Interviewer: The target is immunity protein 10 of a Methylobacterium polymorphic toxin system: MDRDTPLDDVTTFTVGRVRHDEENGICLISGADDEEEPAGYFIIQIEKGDPDGPLIEVFGEDLTQSDGVVSLEIGVRHLLFTFEPTSTIGSEMPAVRIESETEIAPIVRTRLTLAFGKRVARA

The starting design is a 90-residue minibinder: QFNLPRSKDAGPADWFFTQLARDGAERNPIYRRMLEIIEREEPTAREAGLALRLFFYLRRASREEGLSDEEILRRARERLEELIREAREQ

Folding the sequences together gives this model.
Amino acid sequence: MDRDTPLDDVTTFTVGRVRHDEENGICLISGADDEEEPAGYFIIQIEKGDPDGPLIEVFGEDLTQSDGVVSLEIGVRHLLFTFEPTSTIGSEMPAVRIESETEIAPIVRTRLTLAFGKRVARA
Amino acid sequence: QFNLPRSKDAGPADWFFTQLARDGAERNPIYRRMLEIIEREEPTAREAGLALRLFFYLRRASREEGLSDEEILRRARERLEELIREAREQ
């Protein structure tokens, strides 16, 4: 049992911006390290009424899961996800910190807050 | 102009990579050429997304392997054609 803090297991990467796209009742919040030649990326797909919750993918097709988020911190220029340790993503990366070179847009904050509710950390 | 399929059936990465390609087409002709291939083949959103995943992978790999734009497009088109063929056979 690892009692060390999540800080030792935080996977961190930087995106130029956190994107927001909305079509056909589906909201996509995403970002990539390089939008022309992406290597690292994250995706959160939110569909109203989806009983499985948000669909999340980080870095690869094999690291995709339905929700599994324990907590989310939304800063001015970062997102910090903590995942269930037994989830697909959480077993590989218990926490993922996404740094953004631009400020997190209000619409992104609103949509993430609606999707994750009380799991969004209170400042 | 690029009319890629959008669908609730597409996985999150499929839609994400489609949006990246649309943005890139304004700056780099290889993206426009790839989107034209996709539009011509009229794939499902999933098929387009999988082909775009390979396309972006090959673009990144080209720095190390020396792949030309033509070779990248050829391999991505071949993958798209394979996916479409497999879907017909079920």

Where do they meet?

Designer: The binder's first helix lies across target strands bearing Leu28, Tyr41 and Ile43. Arginines on its third helix face the target's Glu37, Glu57 and Glu61. All structures and outcomes here are computed, not measured. Each mutant is built on the best design so far, the incumbent, and replaces it only by ranking higher.

Interviewer: Is predicted complex formation favoured or disfavoured by Arg46 to Met with Arg63 to Lys?

Designer: Neither. Lys63 keeps the salt bridge to target Glu37, while Met46 gives up the one to target Glu61, which seems dispensable here.

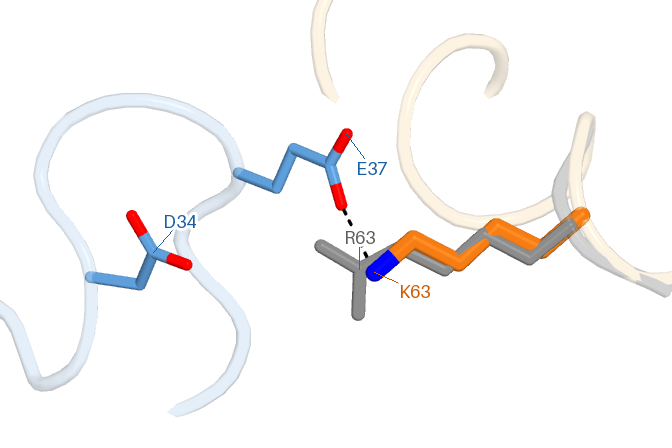
Arg63 to Lys beside target Asp34 and Glu37, with the old side chain gray, the new orange and target residues blue. In every panel, a dashed line is a polar contact in that particular model; the text counts only contacts that most of the models share.

Interviewer: Gain, loss or no change from Trp15 to Tyr with Phe16 to Ile?

Designer: A predicted loss. Trp15 packs against target Ile26 and Leu28, and Phe16 against target Tyr41 and Ile43. Smaller side chains may cover these strands less well, but the mutant cannot be placed reliably.

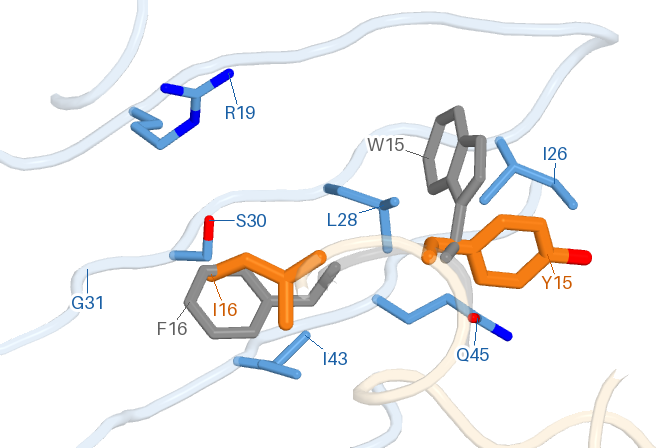
Trp15 to Tyr and Phe16 to Ile near target Ile26, Leu28 and Ile43.

Interviewer: Sort Arg6 to Ser with Ala13 to Leu: stronger, weaker or unchanged?

Designer: Much weaker in prediction, with no trustworthy pose. Serine cannot keep Arg6's salt bridge to target Glu23, and leucine may crowd target Tyr41, Ile43 and Glu57, which Ala13 just grazes.

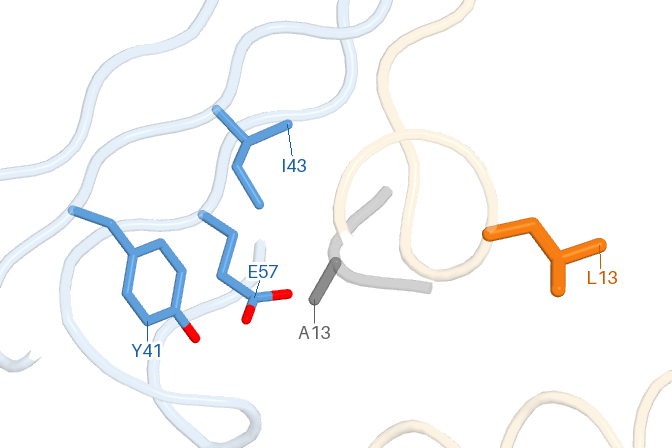
Ala13 to Leu, laid onto the earlier pose, by target Tyr41, Ile43 and Glu57.

Interviewer: How does Ala10 to Lys with Phe16 to Tyr stack up against the incumbent?

Designer: Far behind on predicted binding, and its placement is uncertain. Ala10 has no stable contact, so I suspect the added hydroxyl fits poorly where Phe16 meets target Ser30, Gly31 and Ala32, though neither substitution is isolated.

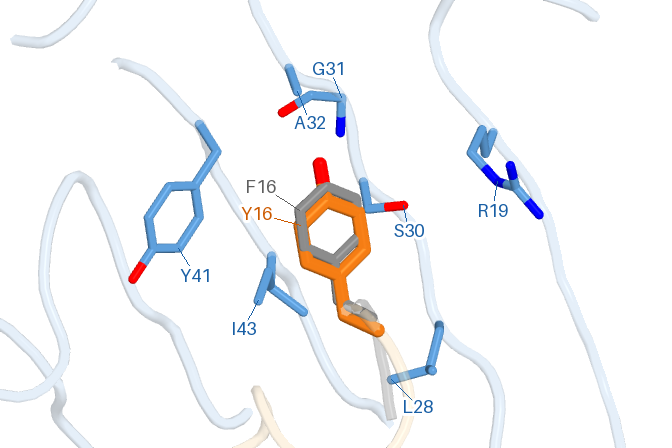
Phe16 to Tyr among target Ser30, Gly31, Ala32 and Tyr41.

Interviewer: Is Arg27 to Asp with Arg59 to Tyr predicted to be an improvement?

Designer: No, a step backward. These arginines pair with target Glu36 and Glu37 respectively. No clear pose emerges, but removing two positive charges and adding a negative one probably suits that acidic loop badly.

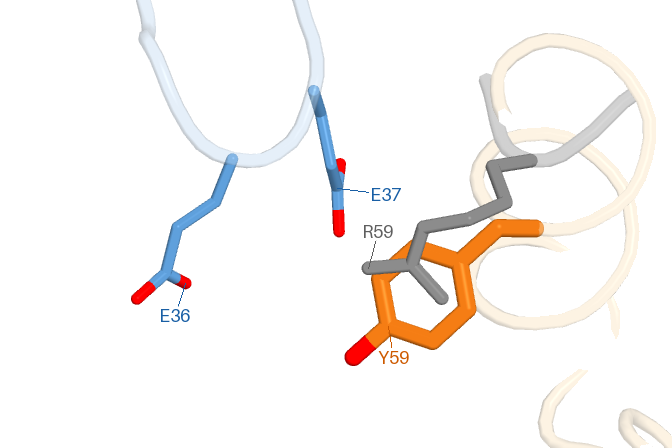
Arg59 to Tyr beside target Glu36 and Glu37.

Interviewer: I need at least the incumbent's binding. Does Leu20 to Glu with Arg46 to Asn clear that bar?

Designer: No, it is predicted to fall far short. Leu20 rests against target Arg19, Glu35 and Pro38, where a carboxylate might be repelled by the glutamate. Asn46 also cannot form Arg46's salt bridge. The new contacts are unresolved.

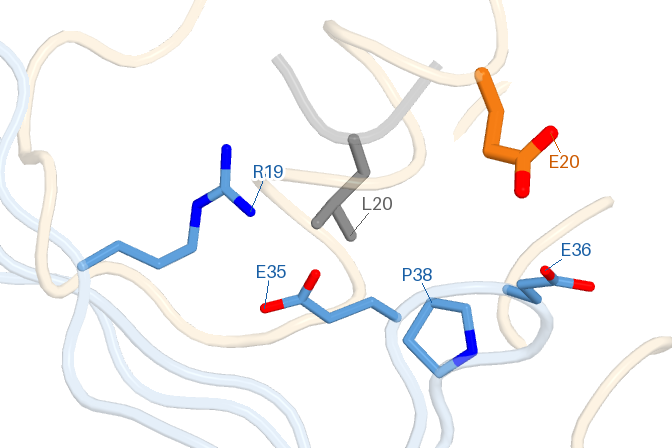
Leu20 to Glu, laid onto the earlier pose, near target Arg19, Glu35 and Pro38.

Interviewer: Does Leu20 to Gln with Arg53 to His favour or disfavour the complex?

Designer: The prediction strongly disfavours it and offers no dependable pose. Position 20 again turns polar, and histidine, shorter and mostly neutral, is unlikely to replace Arg53's bridges to target Glu57 and Glu61.

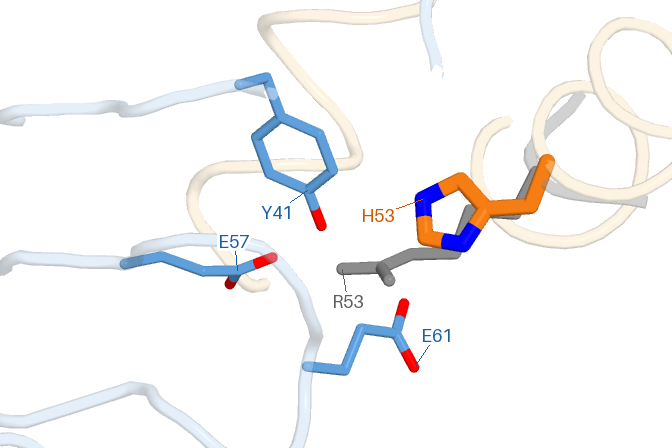
Arg53 to His near target Tyr41, Glu57 and Glu61.

Interviewer: Gain, loss or no change from Arg6 to His with Phe56 to Trp?

Designer: No predicted change. His6 loses the bridge to target Glu23, while Trp56 stays against target Pro38 and adds a hydrogen bond to the backbone of target Glu36. The effects may cancel.

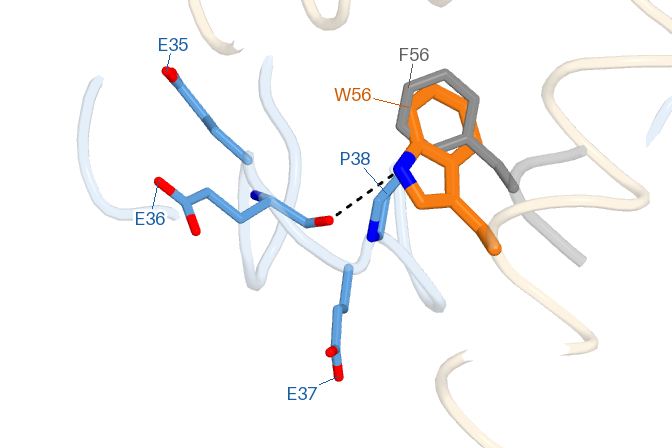
Phe56 to Trp beside target Glu36 and Pro38.

Interviewer: Which bin for Ala13 to Gly with Leu50 to Gln: stronger, weaker or unchanged?

Designer: Stronger, as modelled, so both carry forward. Two glancing contacts become hydrogen bonds, from the Gly13 backbone to target Glu57 and from Gln50 to target Glu61. Losing the methyl may let the helix approach more closely, while an amide suits a carboxylate better than leucine does. Either could account for the gain.

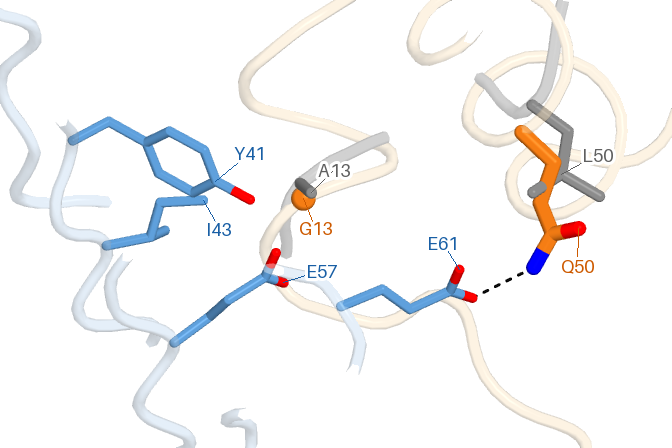
Ala13 to Gly and Leu50 to Gln near target Glu57 and Glu61.

Interviewer: How does Asn3 to Arg with Arg6 to Leu compare with the incumbent?

Designer: Roughly level in prediction. Neither original residue holds a steady contact in this incumbent. Arg3 brushes target Glu23 and Leu6 lies against target Glu23 and Ile26, to no apparent benefit.

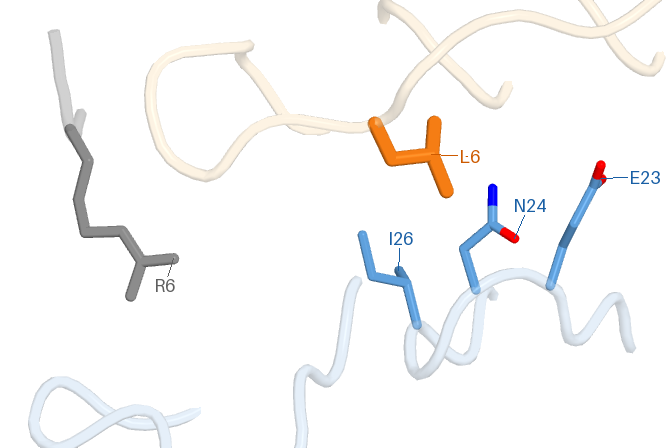
Arg6 to Leu near target Glu23 and Ile26, with the old binder laid onto the new pose.

Interviewer: Should we expect an improvement from Phe16 to His with Gln19 to Arg?

Designer: No, a large predicted step backward. Histidine offers a smaller, more polar ring to target Tyr41 and Ile43, and arginine may not fit where Gln19 meets target Asp21. Without a credible pose, both ideas are inference.

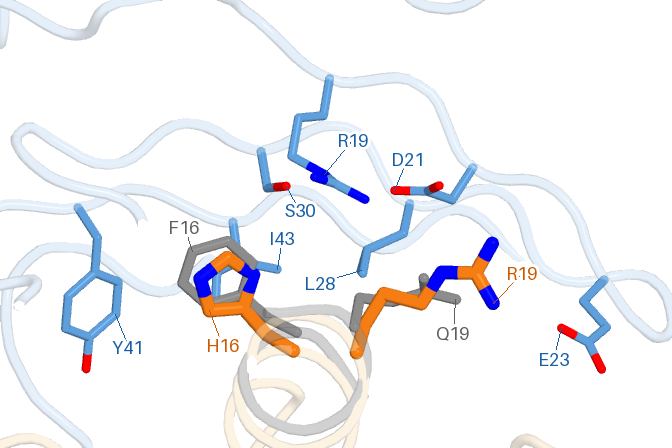
Phe16 to His and Gln19 to Arg near target Asp21, Tyr41 and Ile43.

Interviewer: Does Phe17 to His with Arg59 to Met at least match the incumbent?

Designer: No, computed binding falls far short. His17 touches target Tyr41 as Phe17 does, and position 59 only skims the acidic loop before and after. The contacts do not explain the drop.

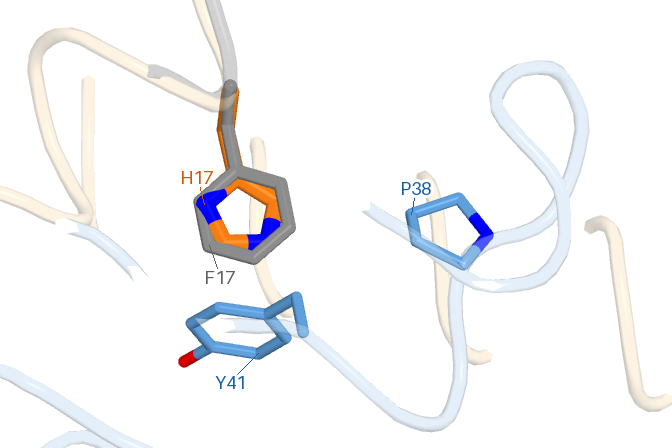
Phe17 to His beside target Pro38 and Tyr41.

Interviewer: Is the complex favoured or disfavoured by Trp15 to Tyr with Gly24 to Asn?

Designer: Favoured in prediction, making this the incumbent. Unlike glycine, Asn24 reaches the target, hydrogen bonding to its Glu35 backbone and leaning on its Glu36. Tyr15 only grazes target Leu28, where tryptophan packs, so the new loop contacts may outweigh lost packing, though the substitutions are not separated.

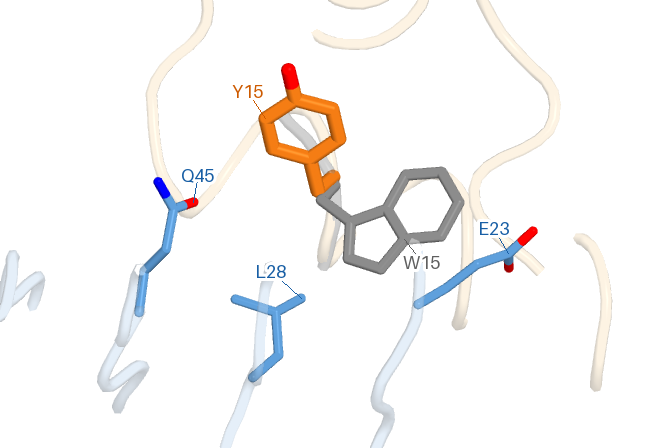
Trp15 to Tyr near target Glu23, Leu28 and Gln45.

Interviewer: Gain, loss or no change from Leu20 to Glu with Arg60 to His?

Designer: A large predicted loss, with no settled pose. Histidine may miss Arg60's contacts with target Glu37 and Ala39. Every mutant with a polar residue at 20 has fared badly, suggesting that leucine's nonpolar surface matters.

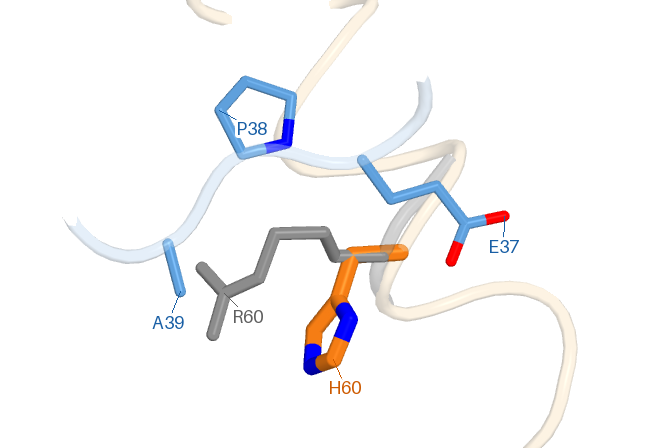
Arg60 to His, laid onto the earlier pose, by target Glu37, Pro38 and Ala39.

Interviewer: Stronger, weaker or unchanged for Arg6 to His with Phe16 to Gln?

Designer: Far weaker, as computed, and not reliably placed. Arg6 now bridges to target Glu47, but His6 is tolerated in an earlier pairing. Suspicion falls more on removing the aromatic ring from target Tyr41 and Ile43.

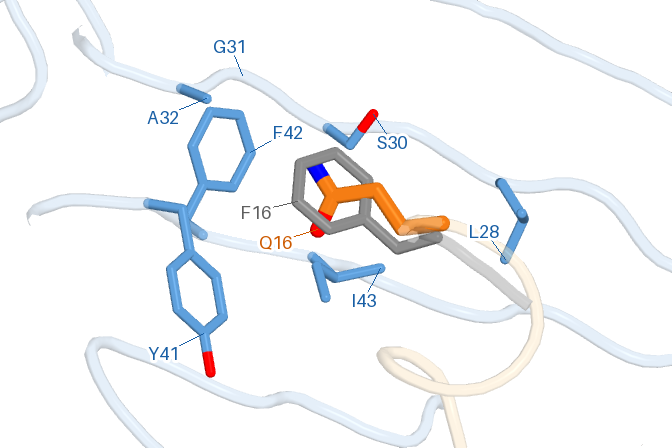
Phe16 to Gln among target Ser30, Tyr41 and Ile43.

Interviewer: Where does Gly13 to Val with Phe56 to Trp stand against the incumbent?

Designer: Far behind in prediction. Val13 presses on target Tyr41, Ile43 and Glu57 in place of glycine's hydrogen bond, and Gln50 loses its bond too. Trp56, tolerated earlier, still meets target Pro38, so valine plausibly wedges the helix away.

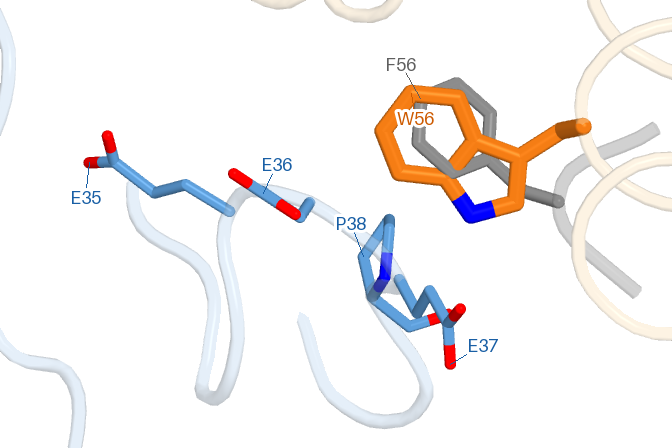
Phe56 to Trp along target Glu35 through Pro38.

Interviewer: Is Phe2 to Leu with Tyr31 to Gly a predicted improvement?

Designer: Yes, and both are kept. Yet Phe2's backbone hydrogen bond to target Glu23 disappears, as does Tyr31's bond to the backbone of target Glu36. Elsewhere, Phe16, Gln19 and Leu20 gain contacts with the target's Ala32, Glu23 and Pro38 respectively. The first helix may seat better, but the local contacts do not explain it.

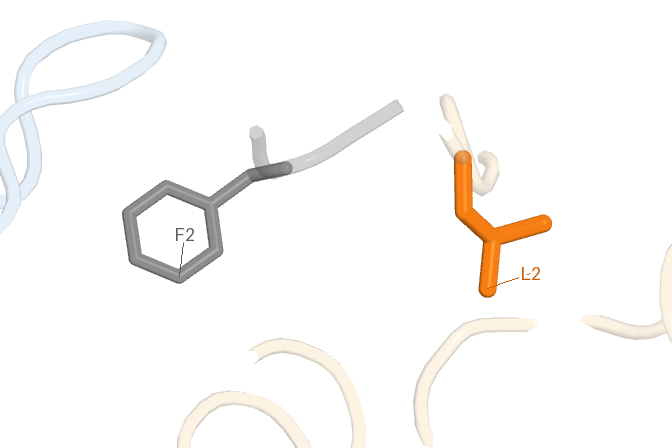
Phe2 to Leu, with the old binder laid onto the new pose and no target residue near enough to draw.

Interviewer: Does Asn24 to Ala with Gln50 to Arg clear the incumbent's bar?

Designer: No, it is predicted to miss widely. Ala24 loses the hydrogen bond to the backbone of target Glu35. Arg50 turns a hydrogen bond with target Glu61 into a salt bridge, which may either fail to compensate or itself do harm.

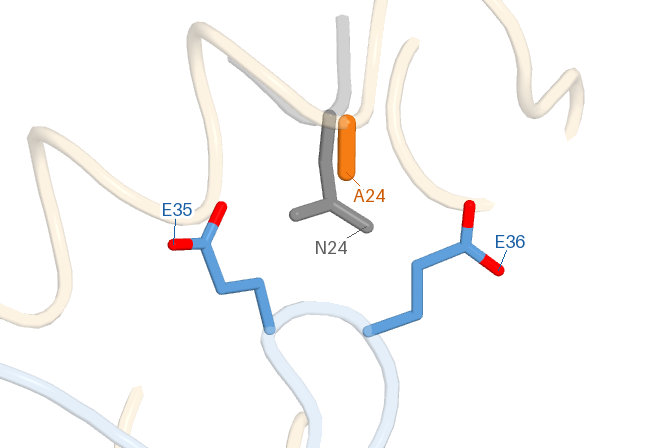
Asn24 to Ala beside target Glu35 and Glu36.

Interviewer: Is complex formation favoured or disfavoured by Pro12 to His with Arg59 to Tyr?

Designer: Heavily disfavoured in prediction, leaving the pose uncertain. Compact Pro12 nestles among target Ile43, Leu55 and Thr64, where histidine may not fit, and tyrosine cannot keep Arg59's bridge to target Glu36.

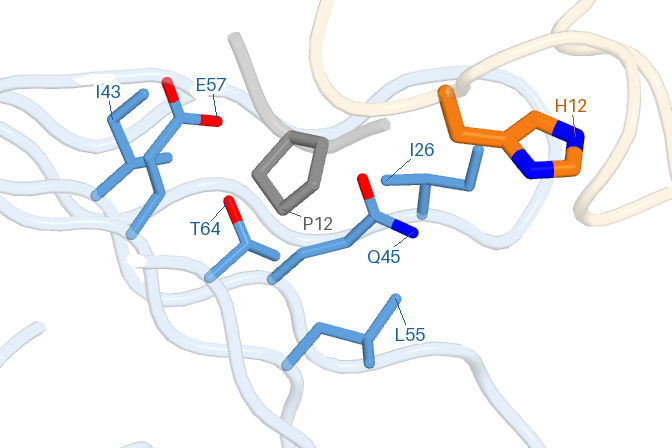
Pro12 to His, laid onto the earlier pose, near target Ile43, Leu55 and Thr64.

Interviewer: Which design ranks best overall?

Designer: The one carrying Phe2 to Leu, Ala13 to Gly, Trp15 to Tyr, Gly24 to Asn, Tyr31 to Gly and Leu50 to Gln. Its interface is confidently modelled, and its predicted binding is far better than the start's. Its sequence is: QLNLPRSKDAGPGDYFFTQLARDNAERNPIGRRMLEIIEREEPTAREAGQALRLFFYLRRASREEGLSDEEILRRARERLEELIREAREQ

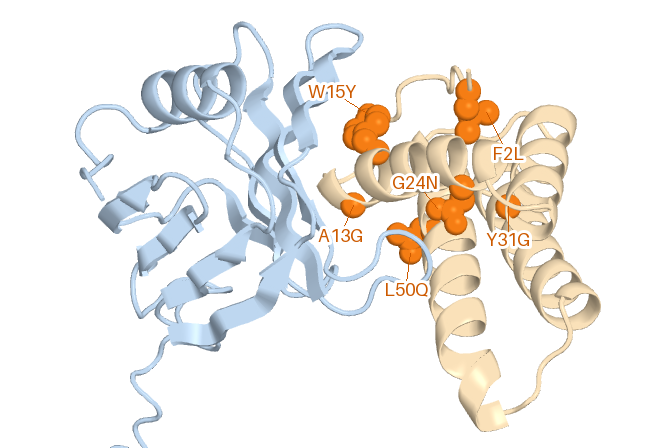
The whole final complex, target pale blue and binder pale orange, with side chains that differ from the start as orange spheres.

Interviewer: What does this target want from a binder?

Designer: Since substitutions come in pairs, each position's role is inferred. The predictions favour a closely seated first helix: compact Pro12 against the strands, Gly13 offering its backbone to target Glu57, and nonpolar Phe16, Phe17 and Leu20 covering the patch around target Ile43, Tyr41 and Pro38. Around that core they favour amides, Asn24 for the backbone of target Glu35 and Gln50 for target Glu61, with positive side chains such as Arg27, Arg53 and Arg59 facing the glutamates. Binder positions 6, 15, 46, 56 and 63 accept some alternatives.

The predictions argue against bulk at 12 or 13, replacing Phe16 even with tyrosine, polar residues at 17 or 20, and stripping positive charge from beside the target's acidic loop.